An arginine on a loop of Buchnera aphidicola thioredoxin marks the site addressed by this antibody Fv, alongside a glycine, a tryptophan and several aliphatic residues. Nothing here is measured in an assay: all structures and effects on binding are model predictions.

Target sequence: MNNNNIIIVTDKNFETLVLEEKKPVLVDFWAPWCNPCKILSPILEEIAQEYIKTIVIAKINVDENPNIAPQYSIRGIPTLLFFKEGNLLGTKVGALSKLELKNFLDTHLNK

Starting Fv: VH: EVQLVQSGAEVKKPGESLKISCKGSGYIRKSSKDGWVRQMPGKGLEWMGLIYLYTSRTEYSPSFQGQVTISADKSITTAYLQWSSLKASDTAMYYCARTIWVSTLIIQSWGQGTLVTVSS VL: DIVMTQTPLSSPVTLGQPASISCRSSQSLRYSPGLYTLSWLQQRPGQPPRLLIYEASTRASGVPDRFSGSGAGTDFTLKISRVEAEDVGVYYCMQSVEPPDTFGGGTKVEIK

The predicted pose of the binder on its target:
């Protein structure tokens, strides 16, 4: 399993790759020195494969992309934002178990 | 590993302007924020505001909004705190502090302080 | 603004004995389950502050293990297990869960 199922977003492409994406997008805000982010990363890789036809999994490095996290009032990482048709529908802060993440996604994907 | 070096002590009269500096060494993350903290003589610490070095976005505590200006140079190595018209009540020690991401934003390092004395 | 209240204001301690400093916030400092945006700072006489503890209980690099942080929600404690002469100074708690960042009033630790 590698990162080809997870897109890398930046300050420059966030609008195009997240807000204008037709499929629902789960965005992981992370940084290299964040230990809980490292715990979440392999879970996201599994979810990206399992939901490959349903959602887009995106990651944004907040150390290299300073503009987006402040716009969403993010003061702790990892933070997962769920977007659908450019609208923020859900937020989860902190590392999640795989089951917790699937429940979060399925709640927002019903209908 | 990041060191913050502030400009030297200042003795000023009321009504004068002042700009003090804080220069960082070492690698600067694009997310780095330099904040300013006031400590009045014999008192505690007060957060004044910060600047995102890479984007130049500023945030001010409501108590200091309109009272000071926080800025940074284009090379993003130096942050500044400035007053257009000093008051005697601005006499204090001023520290710069750099904030970085771990799982939250933490203060990685502090400057040595700049003593500002404003008196007739 | 989140109000941070420290007690005691002064903690005179016999060398080698423990010290305990309390910090209470006006609202929860939780940013995720079990994680809190509460820092402890030390300011030795004539020196700038330095970070001791972040995220309520994590020691910063180079901080001796005689310093420990604990707490949850709105109530946090800094403990020094055996006070040494170099521990004299003022200790501040600080929150960064929502702007503006705010500090406690400080607790002076001194040798009696």
């Amino acid at each position: 399993m590698n990162n080809n199922n997870i897109i890398i977003v930046t300050d420059k492409n966030f609008e195009t790759l997240v807000l204008e994406e037709k499929k629902p997008v789960l965005v992981d805000f992370w940084a290299p020195w964040c230990n809980p982010c490292k715990i979440l990363s392999p879970i996201l890789e599994e979810i990206a494969q399992e939901y490959i036809k349903t959602i887009v999994i995106a990651k944004i490095n907040v150390d290299e992309n300073p503009n987006i996290a402040p716009q969403y009032s993010i003061r702790g990482i990892p933070t997962l934002l769920f977007f659908k048709e450019g609208n923020l529908l859900g937020t989860k802060v902190g590392a999640l178990s795989k089951l917790e993440l699937k429940n979060f996604l399925d709640t927002h994907l019903n209908k | 590993e990041v060191q913050l070096v502030q400009s030297g002590a200042e003795v000023k009269k009321p009504g004068e302007s002042l700009k003090i500096s804080c220069k960082g060494s070492g690698y600067i993350r694009k997310s780095s924020k330099d904040g300013w903290v006031r400590q009045m003589p014999g008192k505690g610490l007060e957060w004044m505001g910060l600047i995102y070095l890479y984007t130049s976005r500023t945030e001010y505590s409501p108590s200091f909004q309109g009272q000071v200006t926080i800025s940074a140079d284009k090379s993003i190595t130096t942050a500044y705190l400035q007053w257009s018209s000093l008051k005697a009540s601005d006499t204090a020690m001023y520290y710069c502090a750099r904030t970085i991401w771990v799982s939250t934003l933490i203060i990685q390092s502090w400057g040595q302080g700049t003593l500002v004395t404003v008196s007739s | 603004d989140i109000v941070m209240t420290q007690t005691p204001l002064s903690s005179p301690v016999t060398l080698g004995q423990p010290a305990s400093i309390s910090c209470r916030s006006s609202q929860s400092l939780r940013y995720s389950p079990g994680l809190y945006t509460l820092s402890w700072l030390q300011q030795r006489p004539g020196q700038p502050p330095r970070l001791l503890i972040y995220e309520a209980s994590t020691r910063a690099s180079g901080v001796p293990d005689r310093f420990s942080g604990s707490g949850a929600g709105t109530d946090f404690t800094l403990k020094i297990s055996r006070v040494e002469a170099e521990d004299v100074g003022v200790y501040y708690c600080m929150q960064s869960v929502e702007p503006p960042d705010t500090f406690g009033g400080g607790t002076k630790v001194e040798i009696k």

Numbering is sequential along each chain. Binder residues are labelled VH or VL, and unlabelled residues belong to the target. The arginine, Arg75, initially meets VL Ser96, VL Pro99 and VL Asp101. Each step modifies the current lead, at first the starting Fv.

## Step 1: VH 29, VL 96

The replacements are VH arginine 29 to leucine and VL serine 96 to glycine. The arginine lies against Trp33 and forms a salt bridge with Asp63, while the serine backbone hydrogen-bonds to Arg75. Predicted binding is greatly reduced. No reliable complex emerges; leucine may lack the reach and polarity this position needs, or glycine may loosen CDR-L3.

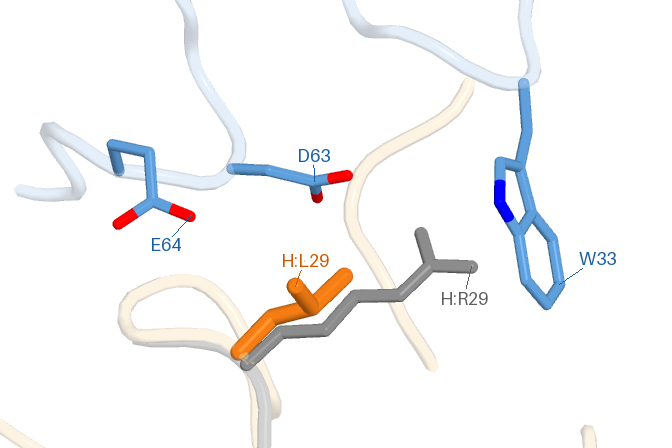
VH arginine 29 (gray) to leucine (orange), overlaid on the earlier pose, with target Trp33, Asp63 and Glu64 in blue. The close-ups each come from a single predicted structure, whose polar contacts are dashed; the text counts only contacts that most of the models share.

## Step 2: VH 104, VL 33

This step changes VH threonine 104 to leucine and VL proline 33 to tryptophan. The threonine grazes Arg75 and Gly76, and the proline grazes Val93. Predicted binding is sharply reduced. The variant cannot be placed with confidence, possibly because these marginal positions have little room for added bulk.

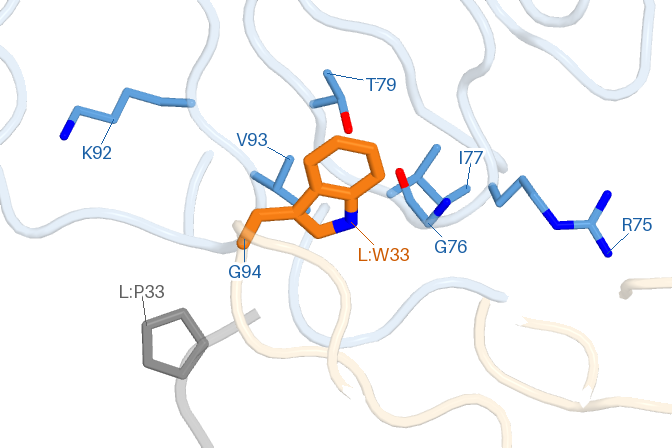
VL proline 33 to tryptophan, overlaid on the earlier pose near Lys92, Val93 and Gly94.

## Step 3: VH 101 and 102, VL 33

VH tryptophan 101 to leucine accompanies VH valine 102 to lysine and VL proline 33 to glutamate. The tryptophan covers Val62 and Ile74 through Ile77, the valine brushes Cys34 and Ile77, and the proline skims Val93. Again, predicted binding is greatly reduced, and the pose is uncertain. Lost aromatic surface and new charges beside nonpolar residues are both plausible causes.

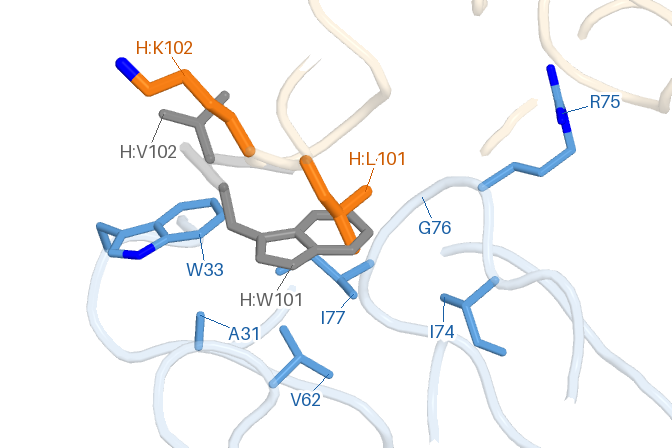
VH tryptophan 101 to leucine and VH valine 102 to lysine, with Trp33, Val62 and Ile74 through Ile77.

## Step 4: VH 57, 101 and 104

VH receives three replacements: arginine 57 to tyrosine, tryptophan 101 to phenylalanine and threonine 104 to tyrosine. The tryptophan spans Val62 and the Arg75 loop, whereas the arginine only just reaches Pro70 and the threonine skims Arg75 and Gly76. Predicted binding is strongly reduced. Without a dependable pose, a smaller central ring and crowding from the tyrosines remain competing explanations.

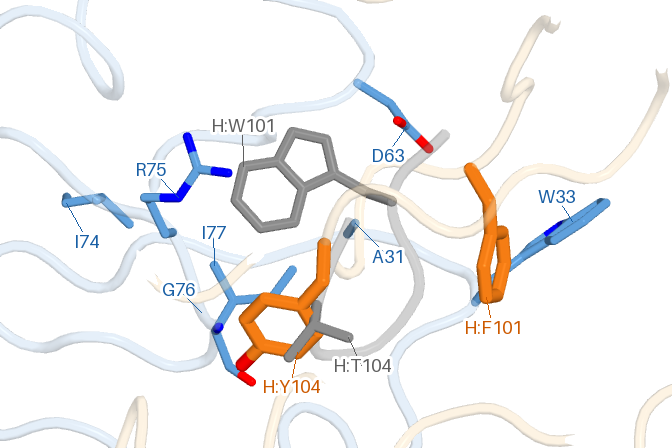
VH tryptophan 101 to phenylalanine and VH threonine 104 to tyrosine, overlaid on the earlier pose near Trp33 and Ile74 through Ile77.

## Step 5: VH 27 and 101

VH tyrosine 27 to tryptophan alters a faint contact with Glu64, and VH tryptophan 101 to tyrosine alters the broad one with Val62 and the Arg75 loop. The pair leaves predicted binding much reduced, with no trustworthy placement. All three alternatives at VH 101 so far are smaller than tryptophan, suggesting that its full ring system matters, although none is tested alone.

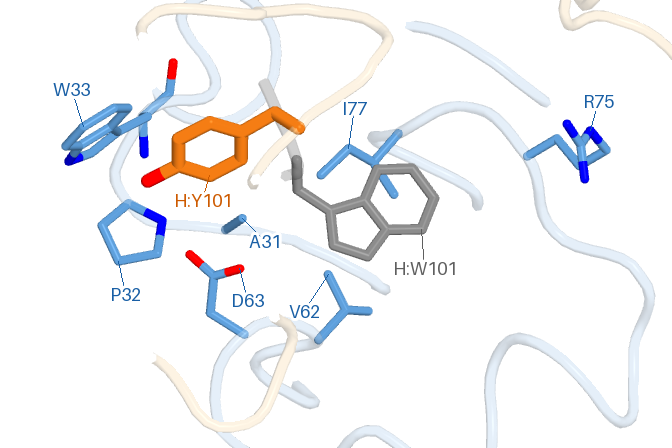
VH tryptophan 101 to tyrosine, overlaid on the earlier pose near Trp33, Val62, Arg75 and Ile77.

## Step 6: VH 27, VL 33

Next come VH tyrosine 27 to valine and VL proline 33 to tyrosine, at positions that lightly touch Glu64 and Val93, respectively. Predicted binding is greatly reduced, and the starting Fv remains the current lead. The pose is unresolved, and such slight contacts do not explain the loss. Both original residues may help shape their loops, which would fit every variant at these positions.

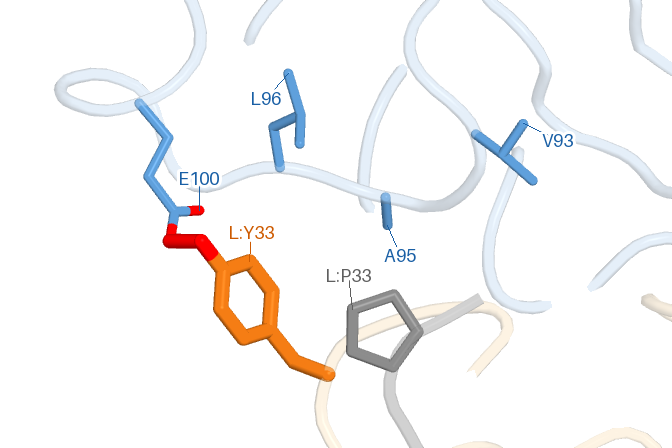
VL proline 33 to tyrosine, with Val93, Ala95, Leu96 and Glu100.

## Step 7: VH 52, VL 31

This step pairs VH tyrosine 52 to methionine with VL tyrosine 31 to phenylalanine. The first tyrosine rests on Pro70, the second on Gly76 and Val93. Predicted binding is improved, and both replacements enter the current lead. VL Phe31 keeps its predecessor's contacts and adds Ile77, while VH Met52 merely grazes Pro66 and Pro70. A ring without a hydroxyl may better suit the nonpolar patch around Ile77, but the two effects are not separated.

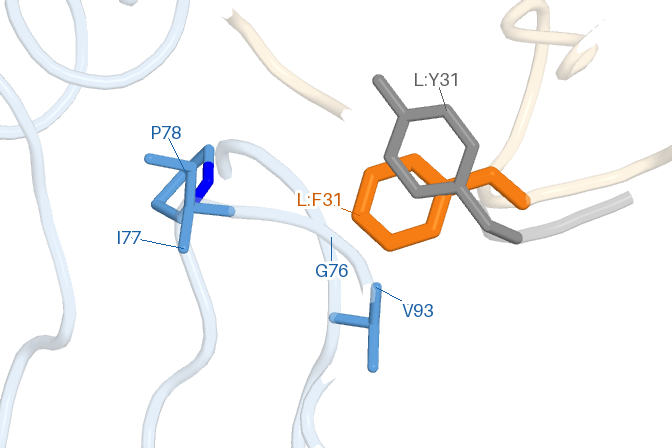
VL tyrosine 31 to phenylalanine, with Gly76, Ile77, Pro78 and Val93.

## Step 8: VH 52 and 55

VH methionine 52 to tyrosine, a reversion, comes with VH threonine 55 to serine. The methionine skims Pro66 and Pro70, and the threonine sits against Pro66. Predicted binding is improved, so both are carried forward.

VH Tyr52 again rests on Pro70, and VH Ser55 meets Asn67. Elsewhere, VH Arg57 gains contact with Gln71, VH Trp101 with Trp33 and VH Ser103 with Pro36. Asp63 loses its salt bridge to VH Arg29 and its backbone hydrogen bonds to VH Lys30 and VH Ser31. Restoring the ring and removing a methyl group may let the Fv settle differently, trading polar contacts for broader packing.

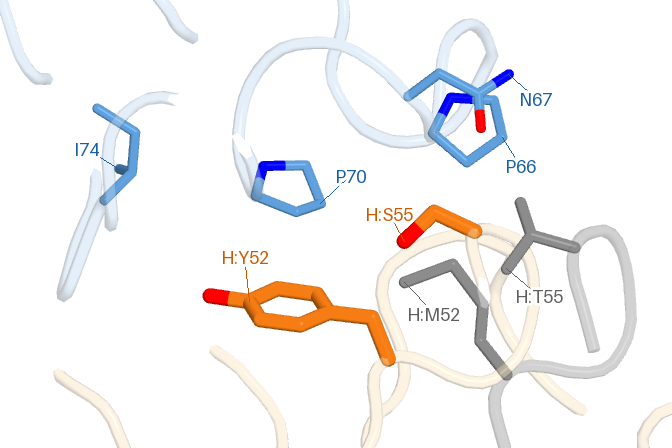
VH threonine 55 to serine and VH methionine 52 to tyrosine, with Pro66, Asn67, Pro70 and Ile74.

## Step 9: VH 54, 57 and 101

The replacements, all in VH, are tyrosine 54 to threonine, arginine 57 to valine and tryptophan 101 to phenylalanine. The tyrosine contacts Pro66; the arginine lies along Pro70 and Gln71, hydrogen-bonding to the Pro70 backbone; the tryptophan touches Trp33, Val62 and Ile74 through Gly76. Predicted binding is reduced, and the current lead stands.

VH Thr54 still contacts Pro66, but VH Val57 retains only packing against Pro70, and VH Phe101 no longer reaches Val62. The smaller side chains probably cover too little surface.

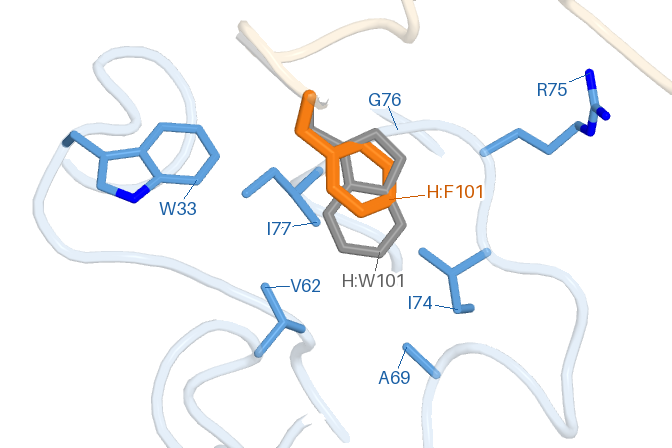
VH tryptophan 101 to phenylalanine, with Trp33, Val62 and Ile74 through Ile77.

## Step 10: VH 105, VL 99

VH leucine 105 to phenylalanine and VL proline 99 to alanine both border Arg75, which the leucine brushes and the proline presses against. Predicted binding is greatly reduced. VH Phe105 now lies against Arg75, while VL Ala99 hardly reaches it. VH Lys33 comes close to Arg75, and hydrogen bonds from VH Ser31 to Asp63 and from VH Ser103 to the Ile77 backbone disappear. Charge repulsion and these losses may outweigh the added packing.

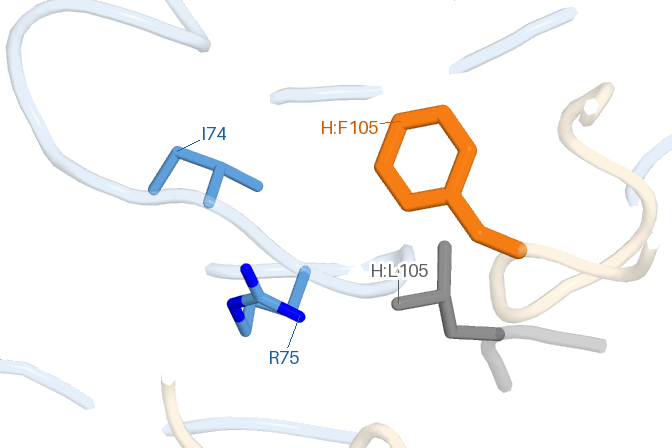
VH leucine 105 to phenylalanine, with Ile74 and Arg75.

## Step 11: VH 55 and 59, VL 99

This step combines VH serine 55 to glycine, VH glutamate 59 to lysine and VL proline 99 to arginine. The serine touches Asn67, the glutamate forms a salt bridge with Arg75, and the proline flanks Arg75. Predicted binding is severely reduced, and no convincing complex is modelled. Removing an acidic partner and adding two positive charges near Arg75 is the likeliest cause.

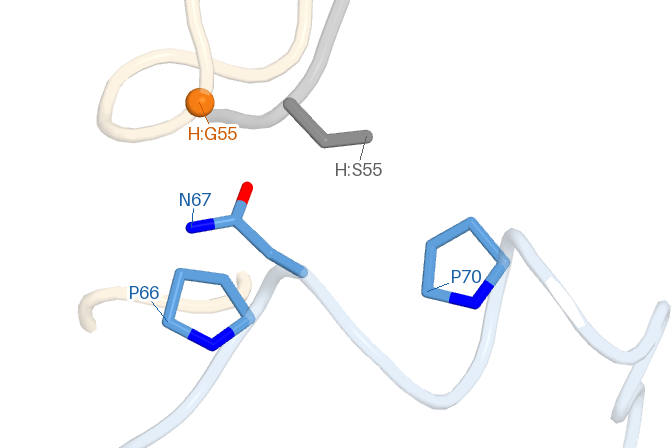
VH serine 55 to glycine, with Pro66, Asn67 and Pro70.

## Step 12: VH 55 and 105, VL 101

VH serine 55 to threonine joins VH leucine 105 to phenylalanine and VL aspartate 101 to glutamate. The serine contacts Asn67, the leucine grazes Arg75, and the aspartate pairs with its charge. Predicted binding is reduced, so the step 8 design remains the current lead.

VL Glu101 preserves the salt bridge, VH Phe105 scarcely meets Arg75, and VH Thr55 returns to Pro66. VH Arg29 regains its salt bridge with Asp63, but VH Glu59 loses its own with Arg75, and the Gln71 and Trp33 contacts gained in step 8 vanish. This partial reversal hints that VH 55 influences how the Fv sits.

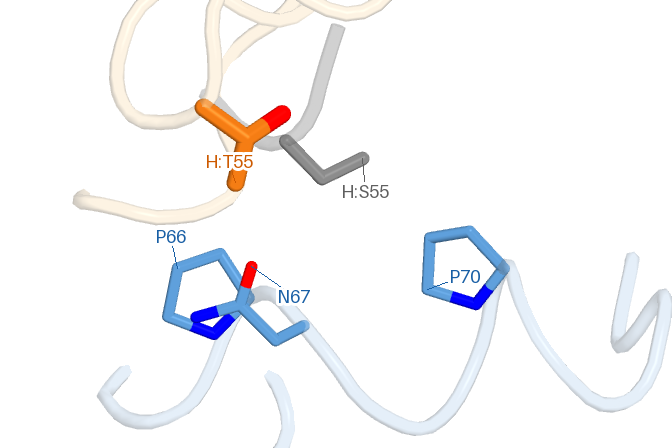
VH serine 55 to threonine, with Pro66, Asn67 and Pro70.

## Step 13: VH 29 and 31

CDR-H1 takes VH arginine 29 to tyrosine and VH serine 31 to glycine. The arginine lies against Trp33 and Asp63, and the serine hydrogen-bonds to Asp63. Together they leave predicted binding greatly reduced. VH Tyr29 only skims Trp33, VH Gly31 makes faint contacts with Val62, Asp63 and Pro66, and VH Ser103 loses a hydrogen bond to the Ile77 backbone. The long side chain and the hydroxyl may jointly anchor this edge of the interface.

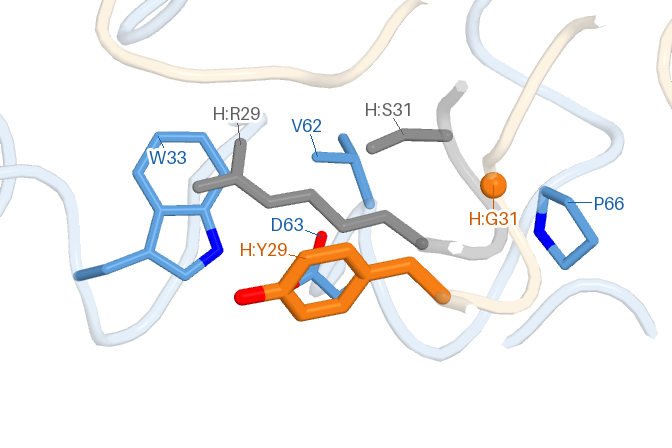
VH serine 31 to glycine and VH arginine 29 to tyrosine, with Trp33, Val62, Asp63 and Pro66.

## Step 14: VH 57, VL 97 and 98

The replacements are VH arginine 57 to phenylalanine, VL valine 97 to lysine and VL glutamate 98 to glutamine. The arginine contacts Pro70 and Gln71 and hydrogen-bonds to the Pro70 backbone; both VL residues graze Arg75. Predicted binding is improved, and all three are kept.

VH Phe57 covers Pro70 and Gln71 without the hydrogen bond, while VL Lys97 and VL Gln98 remain peripheral to Arg75. Hydrogen bonds form between VH Trp101 and the Ile74 backbone, and between the VL Ser96 backbone and Arg75. An aromatic face against proline plausibly helps, although no replacement is isolated.

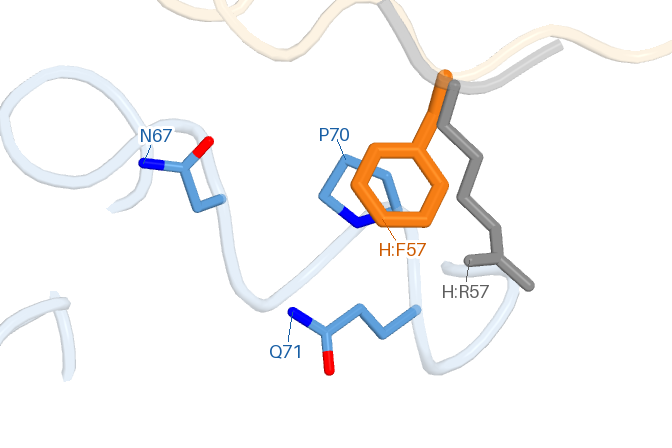
VH arginine 57 to phenylalanine, with Asn67, Pro70 and Gln71.

## The resulting design

Step 14 gives the best design overall, with predicted binding greatly improved over the start. It differs by VH Ser55, VH Phe57, VL Phe31, VL Lys97 and VL Gln98, and its interface is confidently modelled.

Final Fv: VH: EVQLVQSGAEVKKPGESLKISCKGSGYIRKSSKDGWVRQMPGKGLEWMGLIYLYSSFTEYSPSFQGQVTISADKSITTAYLQWSSLKASDTAMYYCARTIWVSTLIIQSWGQGTLVTVSS VL: DIVMTQTPLSSPVTLGQPASISCRSSQSLRFSPGLYTLSWLQQRPGQPPRLLIYEASTRASGVPDRFSGSGAGTDFTLKISRVEAEDVGVYYCMQSKQPPDTFGGGTKVEIK

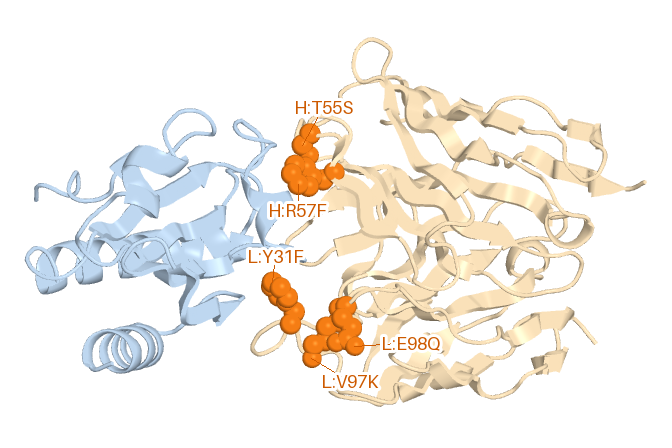
The final complex, with the target pale blue, the binder pale orange and side chains that differ from the start as orange spheres.

The predictions favor tryptophan at VH 101, spanning Trp33, Val62 and the Arg75 loop, with VH Ser103 hydrogen-bonding to the Ile77 backbone. Around Arg75 they favor acidic partners, VH Glu59 and VL Asp101, and packing from VL Pro99 and VH Leu105. Aromatic rings suit the flanks, with VL Phe31 by Ile77 and Val93, and VH Tyr52 and VH Phe57 by Pro70. A small serine at VH 55 fits beside Asn67, while VH Arg29 and VH Ser31 supply packing and a hydrogen bond at Asp63.

The predictions disfavor shrinking VH 101, placing positive charges at VH 59 and VL 99, enlarging VH 104 or VH 105, and replacing VH Tyr27, VH Arg29 or VL Pro33. Because every step combines replacements, these preferences are inferences, best supported where different combinations agree, as for tryptophan at VH 101 and proline at VL 33.